# An antibody Fv against a Veg family protein

The starting design was an antibody Fv set against a Veg family protein from Bacillota. All structures were predicted, and every verdict on binding was calculated from them rather than measured.

Target sequence: MRKAKLQLEAVKAALEKMRGEYVVMNINRGRNKFERAEGVLTDLYPSIFTVVSDGKVTSYSYNDILSRNIRFCAKK

Starting design: VH: EVKLQESGPGLVAPSQSLSITCTVSGFSLTDSFINWVRQPPGKGLEWLGMIIEEGLAVYNSALKSRLSISKDNSKSQVFLKMNSLQTDDTARYYCARYDSEGDYVYFGYWGQGTSVTVSS VL: DIELTQSPASLAVSLGQRATISCRASKSLLDDGKNYLFWYQQKPGQPPKLLIYLASTRASGVPDRFWGSGSGTDFTLNIHPVEEEDAATYYCQHNLEIQLTFGAGTKLEIK

Backbone model:
């Protein structure tokens, strides 16, 4: 497996284990501003995943995890 | 100089949990994929899993219900936890770093391993 | 999971002779013109050391007497001439998929 494919496939595999769980993330919105996002991790698509919070669905890119623009937090 | 060093409990009773720490130096843990591999005495190698990022790991599908892998980038440490130990979990436990040659990866650097015996 | 079957489990070879070690995969390891098969050497009391990557390319510092061949599901590691320092266990490993596996190993002894 090529390195780039390994990294992407590894992120997808790790998120599959978290499917259906409540997740907390810190997201870089640019300009040195991180904002908290949380909800239930629901669906995994080829390049994005979804989180549901208060009935709203938000999608996020796997590449944003690899670039550390999305950082997962401990649930507590 | 790239270095990985495992530290573990040595002896663990059956049904208890195993915790092993891999301390790394000479490279950025943040930018690296660290893997855990074990080897029972006189037997072959078994991949246990890989840490991608704080809070994100992949596991050997046969063992995933008993494994937890985490890291602390600020401490240059990777952690392996395994629950519900049995005697056949007796092995030498290694941490290993993926290295790359161009776009291809392999296990280029290994720790010395730490021996874990599961016995009454 | 892809299973790697090594044979023989062990062999004894005289100095200067040829050792041939086989690895068979349960699925083709060929993808985009590359075979994702790797060979490691493990001497007693040491961690594994990479010998061959992508089935046939020697890692840096590995002597010419080691060479790998094969494609798809059938691979070999050859050692010729065998030297005393080659007494070790040899493992094949694939990473075609995230669920990477190792062969069971082949122990080489010097007669």
């Amino acid at each position: 497996m090529r390195k780039a494919k390994l990294q992407l496939e590894a992120v997808k595999a790790a998120l599959e284990k978290m499917r259906g769980e409540y997740v907390v993330m810190n997201i870089n919105r640019g300009r040195n501003k991180f904002e908290r996002a949380e909800g239930v991790l629901t669906d995994l698509y080829p390049s994005i995943f979804t989180v549901v919070s208060d009935g709203k669905v938000t999608s996020y890119s796997y590449n944003d995890i690899l670039s550390r623009n999305i950082r997962f937090c401990a649930k507590k | 100089e790239v270095k990985l060093q495992e530290s573990g409990p040595g002896l663990v009773a059956p049904s208890q949990s195993l915790s092993i720490t891999c301390t790394v130096s000479g490279f950025s843990l943040t930018d690296s994929f660290i893997n855990w591999v074990r080897q029972p005495p006189g037997k072959g190698l078994e991949w246990l899993g890989m840490i991608i990022e704080e809070g994100l790991a992949v596991y050997n599908s046969a063992l995933k219900s008993r494994l937890s892998i985490s890291k602390d980038n600020s401490k240059s440490q990777v952690f392996l936890k395994m629950n519900s130990l049995q005697t056949d979990d007796t092995a030498r436990y290694y941490c290993a770093r993926y290295d790359s040659e161009g776009d291809y990866v392999y296990f280029g650097y290994w720790g010395q391993g730490t021996s874990v015996t599961v016995s009454s | 999971d892809i299973e790697l079957t090594q044979s023989p489990a062990s062999l004894a070879v005289s100095l200067g002779q040829r050792a041939t070690i086989s690895c068979r995969a349960s699925k083709s390891l060929l993808d985009d013109g590359k075979n994702y098969l790797f060979w490691y050497q493990q001497k007693p009391g040491q961690p594994p050391k990479l010998l061959i990557y992508l089935a046939s390319t020697r890692a840096s510092g590995v002597p010419d007497r080691f060479w790998g061949s094969g494609s798809g599901t059938d691979f070999t590691l050859n050692i010729h001439p065998v030297e005393e320092e080659d007494a070790a266990t040899y493992y094949c490993q694939h990473n075609l998929e995230i669920q990477l596996t190792f062969g069971a190993g082949t122990k080489l002894e010097i007669k």

Binder residues carry H: or L: for the heavy or light chain, each numbered sequentially. Target residues have no prefix.

The light chain and CDR-H3 surrounded the target's N-terminus. L:Y36 and L:N95 met M1, while R2 lay against H:Y104 and formed salt bridges with H:D103 and L:D32. CDR-H2 covered the helical surface from A10 to M18 and reached across to I65, R68 and F72. This design was the first baseline, the best design so far, against which a step's substitutions were judged.

## Step 1: L:E97T + L:I98A

L:E97T + L:I98A was predicted to be harmful and was dropped. In CDR-L3, L:I98 had rested against M1, L6, E9 and A10, whereas alanine kept only E9, adding a backbone hydrogen bond there. L:T97, like the glutamate before it, only grazed the target. Lost nonpolar coverage was the likelier cause, though the substitutions were not separated.

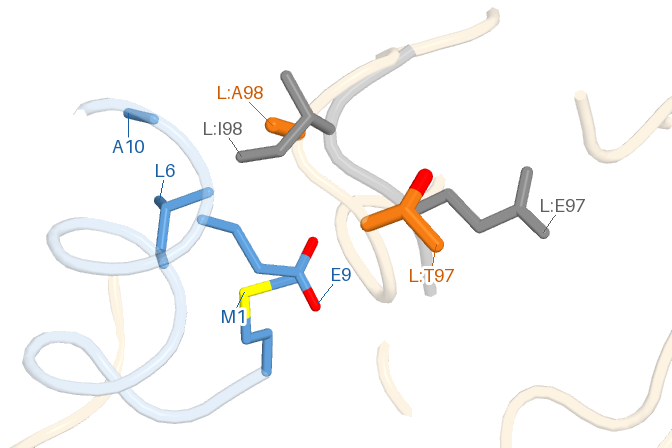
L:E97T + L:I98A beside M1, L6, E9 and A10, with old side chains gray, new ones orange and target residues blue. The close-ups each come from a single predicted structure, whose polar contacts are dashed; the text follows the consensus of the predictions, so the two can differ.

## Step 2: H:L56R + H:Y104R

With H:L56R + H:Y104R, the Fv was predicted to bind far more weakly, so the baseline stood. H:L56 had nestled among A14, M18, I65 and F72, but arginine reached only V11. H:R104 brought a positive charge close to R2, and the salt bridge to R68 also disappeared. Poorer hydrophobic fit and repulsion may both have contributed.

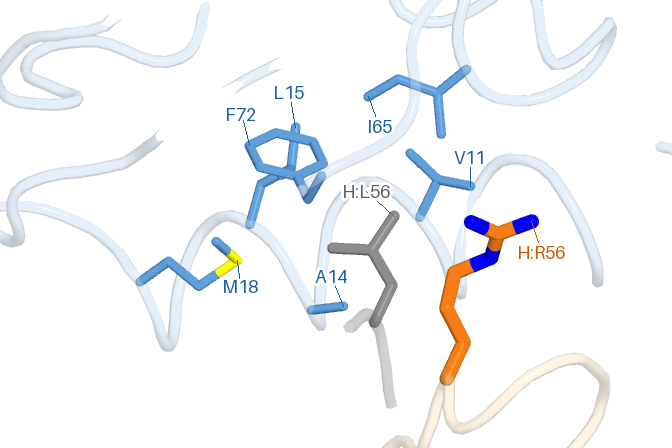
H:L56R with target residues V11, A14, L15, M18, I65 and F72.

## Step 3: H:V58I + L:Y36E

Weaker binding was predicted for H:V58I + L:Y36E, and neither was kept. H:I58 added A14 to valine's contacts with A10 and A13. L:E36 stayed against M1 and hydrogen-bonded to its backbone. However, L:N95 lost a hydrogen bond to M1 and H:D103 its salt bridge to R2, suggesting that disruption around the N-terminus outweighed the gains.

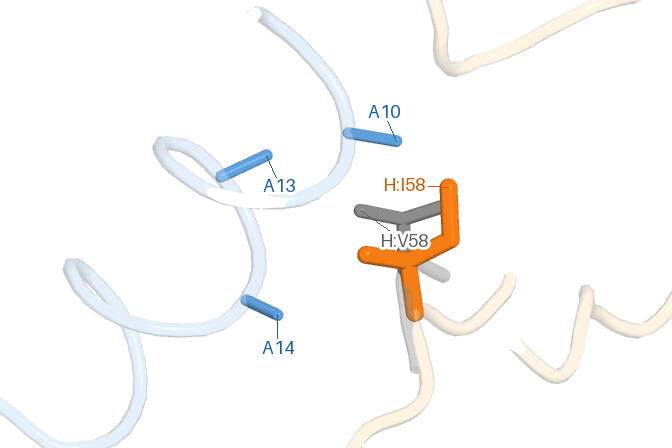
H:V58I beside target residues A10, A13 and A14.

## Step 4: L:D31W + L:N95L

L:D31W + L:N95L was predicted to be very harmful and was discarded. L:D31 in CDR-L1 had only brushed K5, while L:N95 in CDR-L3 had hydrogen-bonded to the M1 backbone. The variant could not be placed reliably on the target, so contacts could not explain the result or assign it to either substitution.

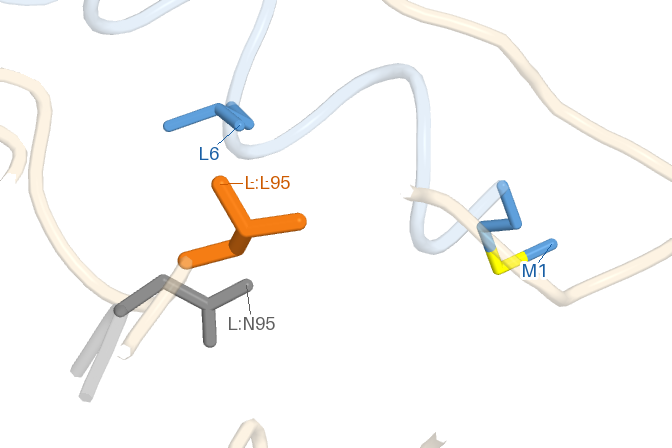
L:N95L with target residues M1 and L6.

## Step 5: H:E53D + L:N95L

The Fv carrying H:E53D + L:N95L was predicted to bind more tightly and became the baseline. The shorter H:D53 preserved the R68 salt bridge and added a hydrogen bond to the F72 backbone. L:L95 kept the main-chain bond to M1, trading asparagine's side-chain bond for nonpolar contact with L6. Either could have supplied the gain. Leucine's acceptance here suggested that the previous loss involved L:D31W.

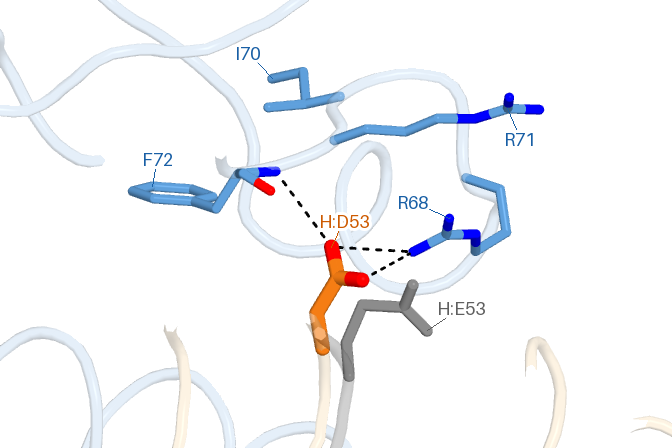
H:E53D with target residues R68, I70, R71 and F72.

## Step 6: L:E97D

L:E97D was predicted to be harmless but offered no gain, and the baseline stayed. Both acids merely skimmed M1, although neighbouring L:I98 picked up contact with L6. Shortening so peripheral a side chain while keeping its charge apparently mattered little.

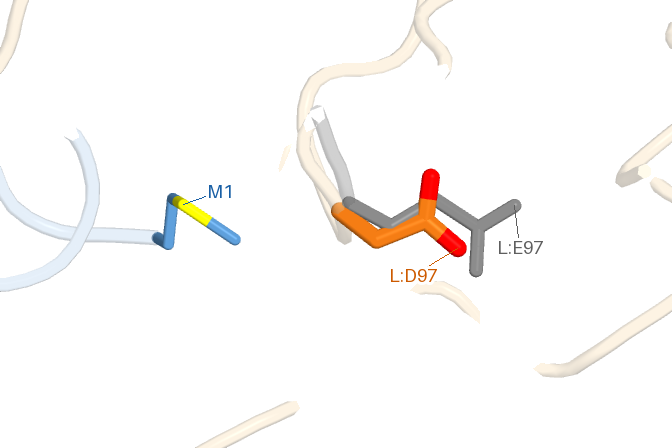
L:E97D near target residue M1.

## Step 7: H:Y98R

H:Y98R weakened predicted binding and was set aside. This CDR-H3 tyrosine had leaned on L6, whereas arginine scarcely reached L6 or Q7. H:S100 gained a hydrogen bond to K3, but H:V58 lost A10 and A13. An aromatic ring probably suited the nonpolar L6 better than a flexible, charged side chain did.

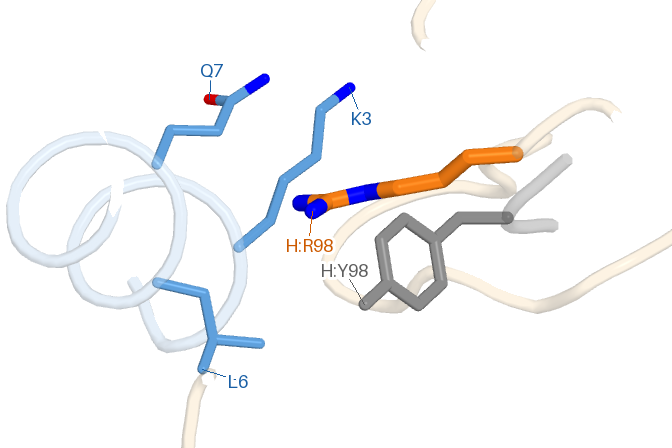
H:Y98R with target residues K3, L6 and Q7.

## Step 8: H:Y104V + L:I98N

Much weaker binding was predicted for H:Y104V + L:I98N, leaving the baseline unchanged. H:Y104 had both lain against R2 and hydrogen-bonded to it, while valine only grazed A4. L:N98 kept E9 and bonded to the A10 backbone, but gave up isoleucine's packing against M1 and A10. A new salt bridge from H:D31 to R71 evidently could not compensate.

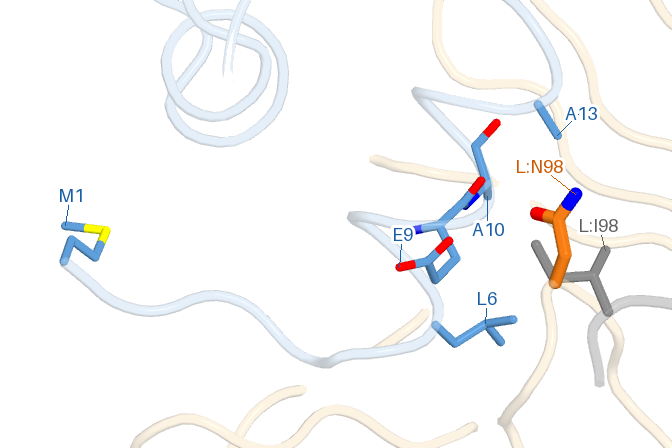
L:I98N with target residues M1, L6, E9, A10 and A13.

## Step 9: H:Y104D + L:L95N

H:Y104D + L:L95N was predicted to be strongly harmful and was not carried forward. Although aspartate might seem a natural partner for R2, H:D104 made no lasting contact, and H:D103 lost its bridge to that arginine. The restored L:N95 only brushed R2 and L6, without leucine's main-chain bond to M1. Arginine, valine and aspartate had now all accompanied large losses in place of H:Y104, suggesting that the tyrosine mattered, though it was never changed alone.

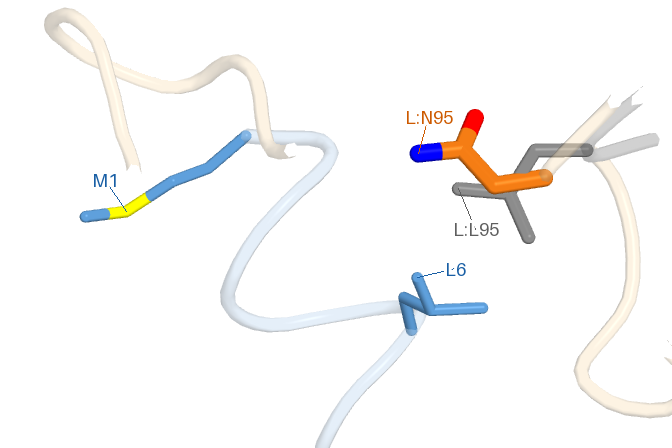
L:L95N beside target residues M1 and L6.

## Step 10: L:L96Y

Predicted binding was about the same with L:L96Y, so the baseline retained leucine. Either residue made only glancing contact with M1, and nothing changed among the other contacts. This CDR-L3 position seemed to have room for a ring but no use for it.

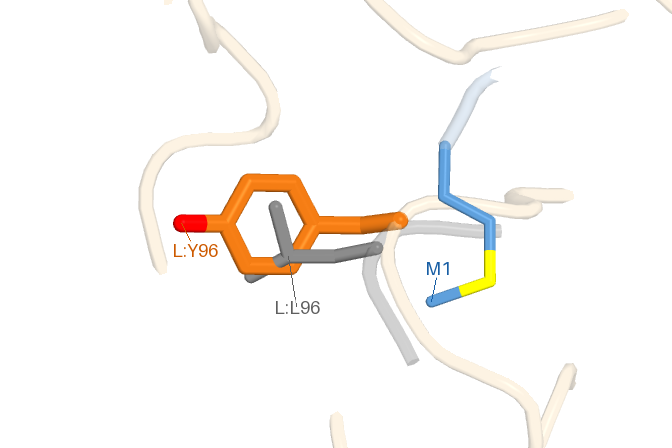
L:L96Y near target residue M1.

## Step 11: H:V105D

H:V105D was predicted to be harmful and was dropped. Aspartate rested against K3 as this CDR-H3 valine had, without forming a salt bridge. Contacts shifted elsewhere, with H:V58 losing A10 and A14. The carboxylate may have paid the cost of shedding water without gaining a charged partner.

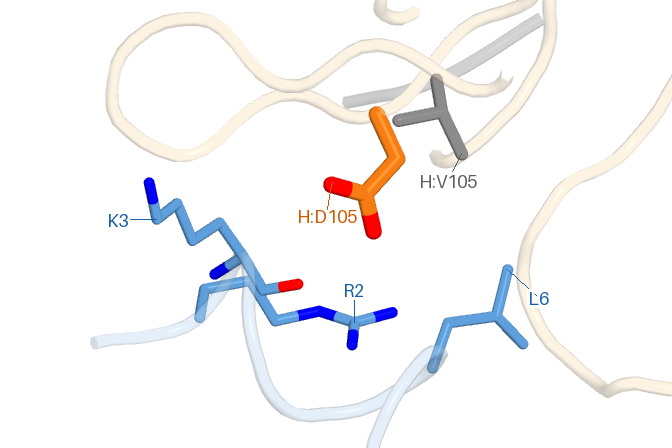
H:V105D with target residues R2, K3 and L6.

## Step 12: H:I52P + L:L96G

The H:I52P + L:L96G variant was predicted to bind more weakly, and the baseline held. H:I52 had covered A10 and V11, but proline hardly met A10. Nearby, H:D53 lost its bond to F72 and H:L56 its contact with L15. Since L:G96 remained as marginal to M1 as leucine had been, a disturbed CDR-H2 was the more plausible cause, though added flexibility in CDR-L3 could not be excluded.

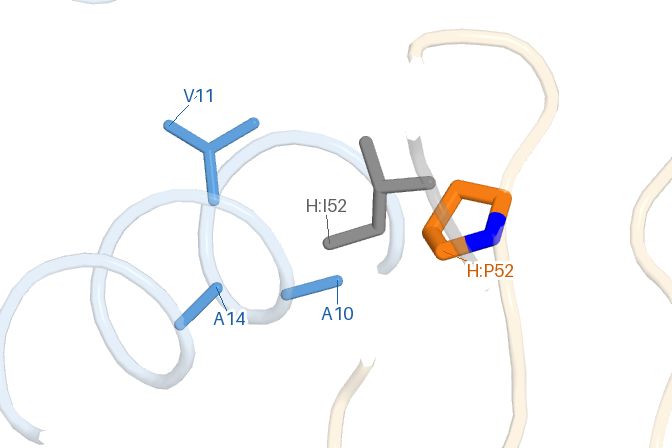
H:I52P beside target residues A10, V11 and A14.

## Step 13: H:G55I

H:G55I was predicted to be helpful and entered the baseline. Glycine had only skirted M18 and A74, whereas isoleucine extended CDR-H2 onto F72, C73 and A74. The added nonpolar contact apparently outweighed the loss of the hydrogen bond from H:D53 to F72 and of the contact between H:V58 and A14.

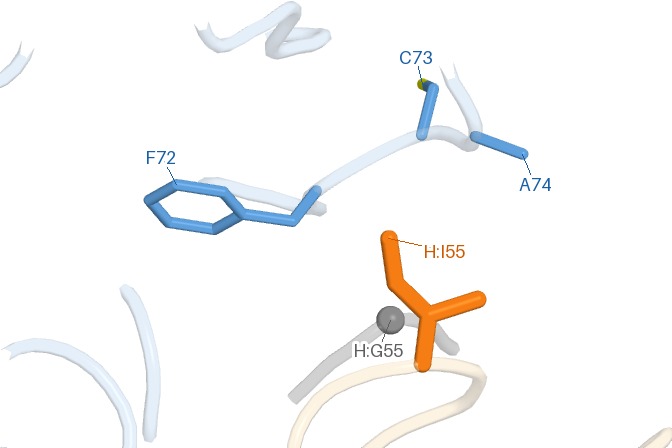
H:G55I with target residues F72, C73 and A74.

## Step 14: H:F33W + H:I55Y

Tighter binding was predicted for H:F33W + H:I55Y, and both were kept. In CDR-H1, the larger tryptophan retained phenylalanine's contact with Q7 and also reached A10 and L66, spanning two helical segments. H:Y55 covered F72, C73 and A74 as isoleucine had. The new contacts pointed toward H:W33, but neither substitution was tested alone.

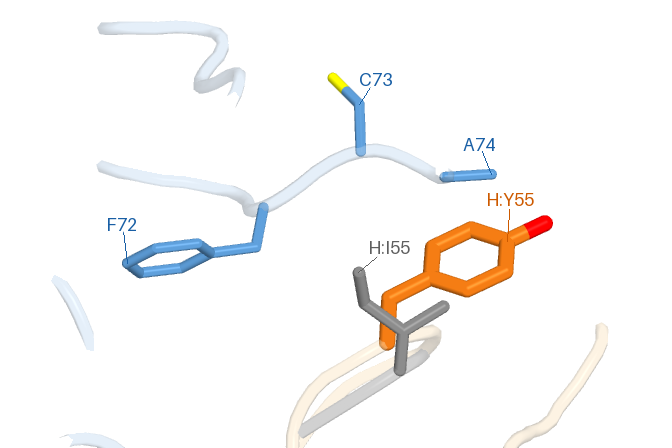
H:I55Y beside target residues F72, C73 and A74.

## Step 15: H:Y59K

H:Y59K was predicted to be roughly neutral and was not adopted. The CDR-H2 tyrosine had lain against K17, while lysine found no stable partner. Hydrogen bonds from H:K64 to K17 and from H:Y104 to R2 also vanished. The contacts did not explain why these losses cost so little.

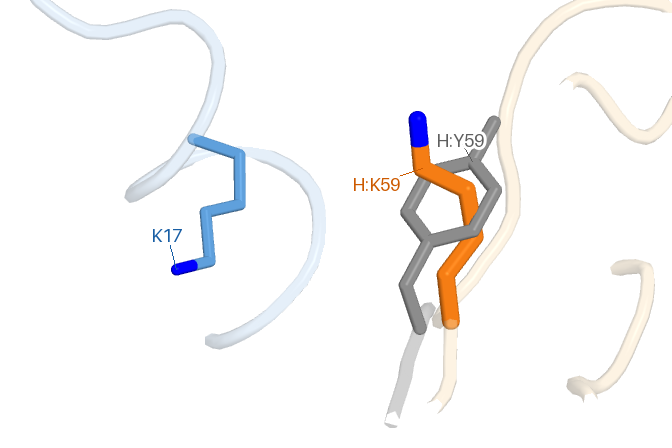
H:Y59K near target residue K17.

## The final design

The best design emerged from step 14 and differed from the start by H:F33W + H:E53D + H:G55Y + L:N95L. It was predicted to bind far more tightly than the starting Fv, and its interface was modelled with confidence.

Final design: VH: EVKLQESGPGLVAPSQSLSITCTVSGFSLTDSWINWVRQPPGKGLEWLGMIIDEYLAVYNSALKSRLSISKDNSKSQVFLKMNSLQTDDTARYYCARYDSEGDYVYFGYWGQGTSVTVSS VL: DIELTQSPASLAVSLGQRATISCRASKSLLDDGKNYLFWYQQKPGQPPKLLIYLASTRASGVPDRFWGSGSGTDFTLNIHPVEEEDAATYYCQHLLEIQLTFGAGTKLEIK

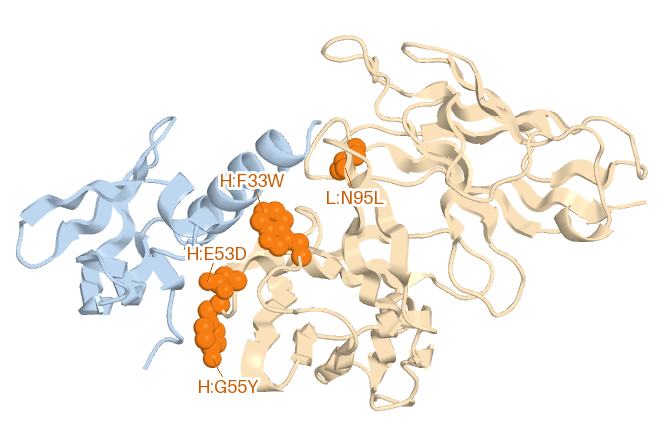
The whole final complex, with the target pale blue, the binder pale orange and side chains that differ from the start as orange spheres.

## What this target wants from a binder

At the N-terminus, the predictions favored designs that held R2 with the acids H:D103 and L:D32 and the ring of H:Y104. Around M1, K3 and L6 they favored aromatic or aliphatic side chains: L:Y36, L:L95, L:I98, H:Y98 and H:V105.

Farther along the helix, the preferred designs kept nonpolar H:I52, H:L56 and H:V58, with a broad ring at H:W33 and a short acid, H:D53, facing R68. The only gain traced to a single substitution came from giving H:G55 a bulky side chain that covered F72 through A74, a role that tyrosine also filled.

The predictions argued against shrinking the main packing residues, putting proline in place of H:I52, or bringing a positive charge near R2. Even on this basic target, variants with an acid replacing a packing residue fared worse. Changes at the margins, such as L:L96Y, L:E97D and H:Y59K, were tolerated but brought no predicted benefit.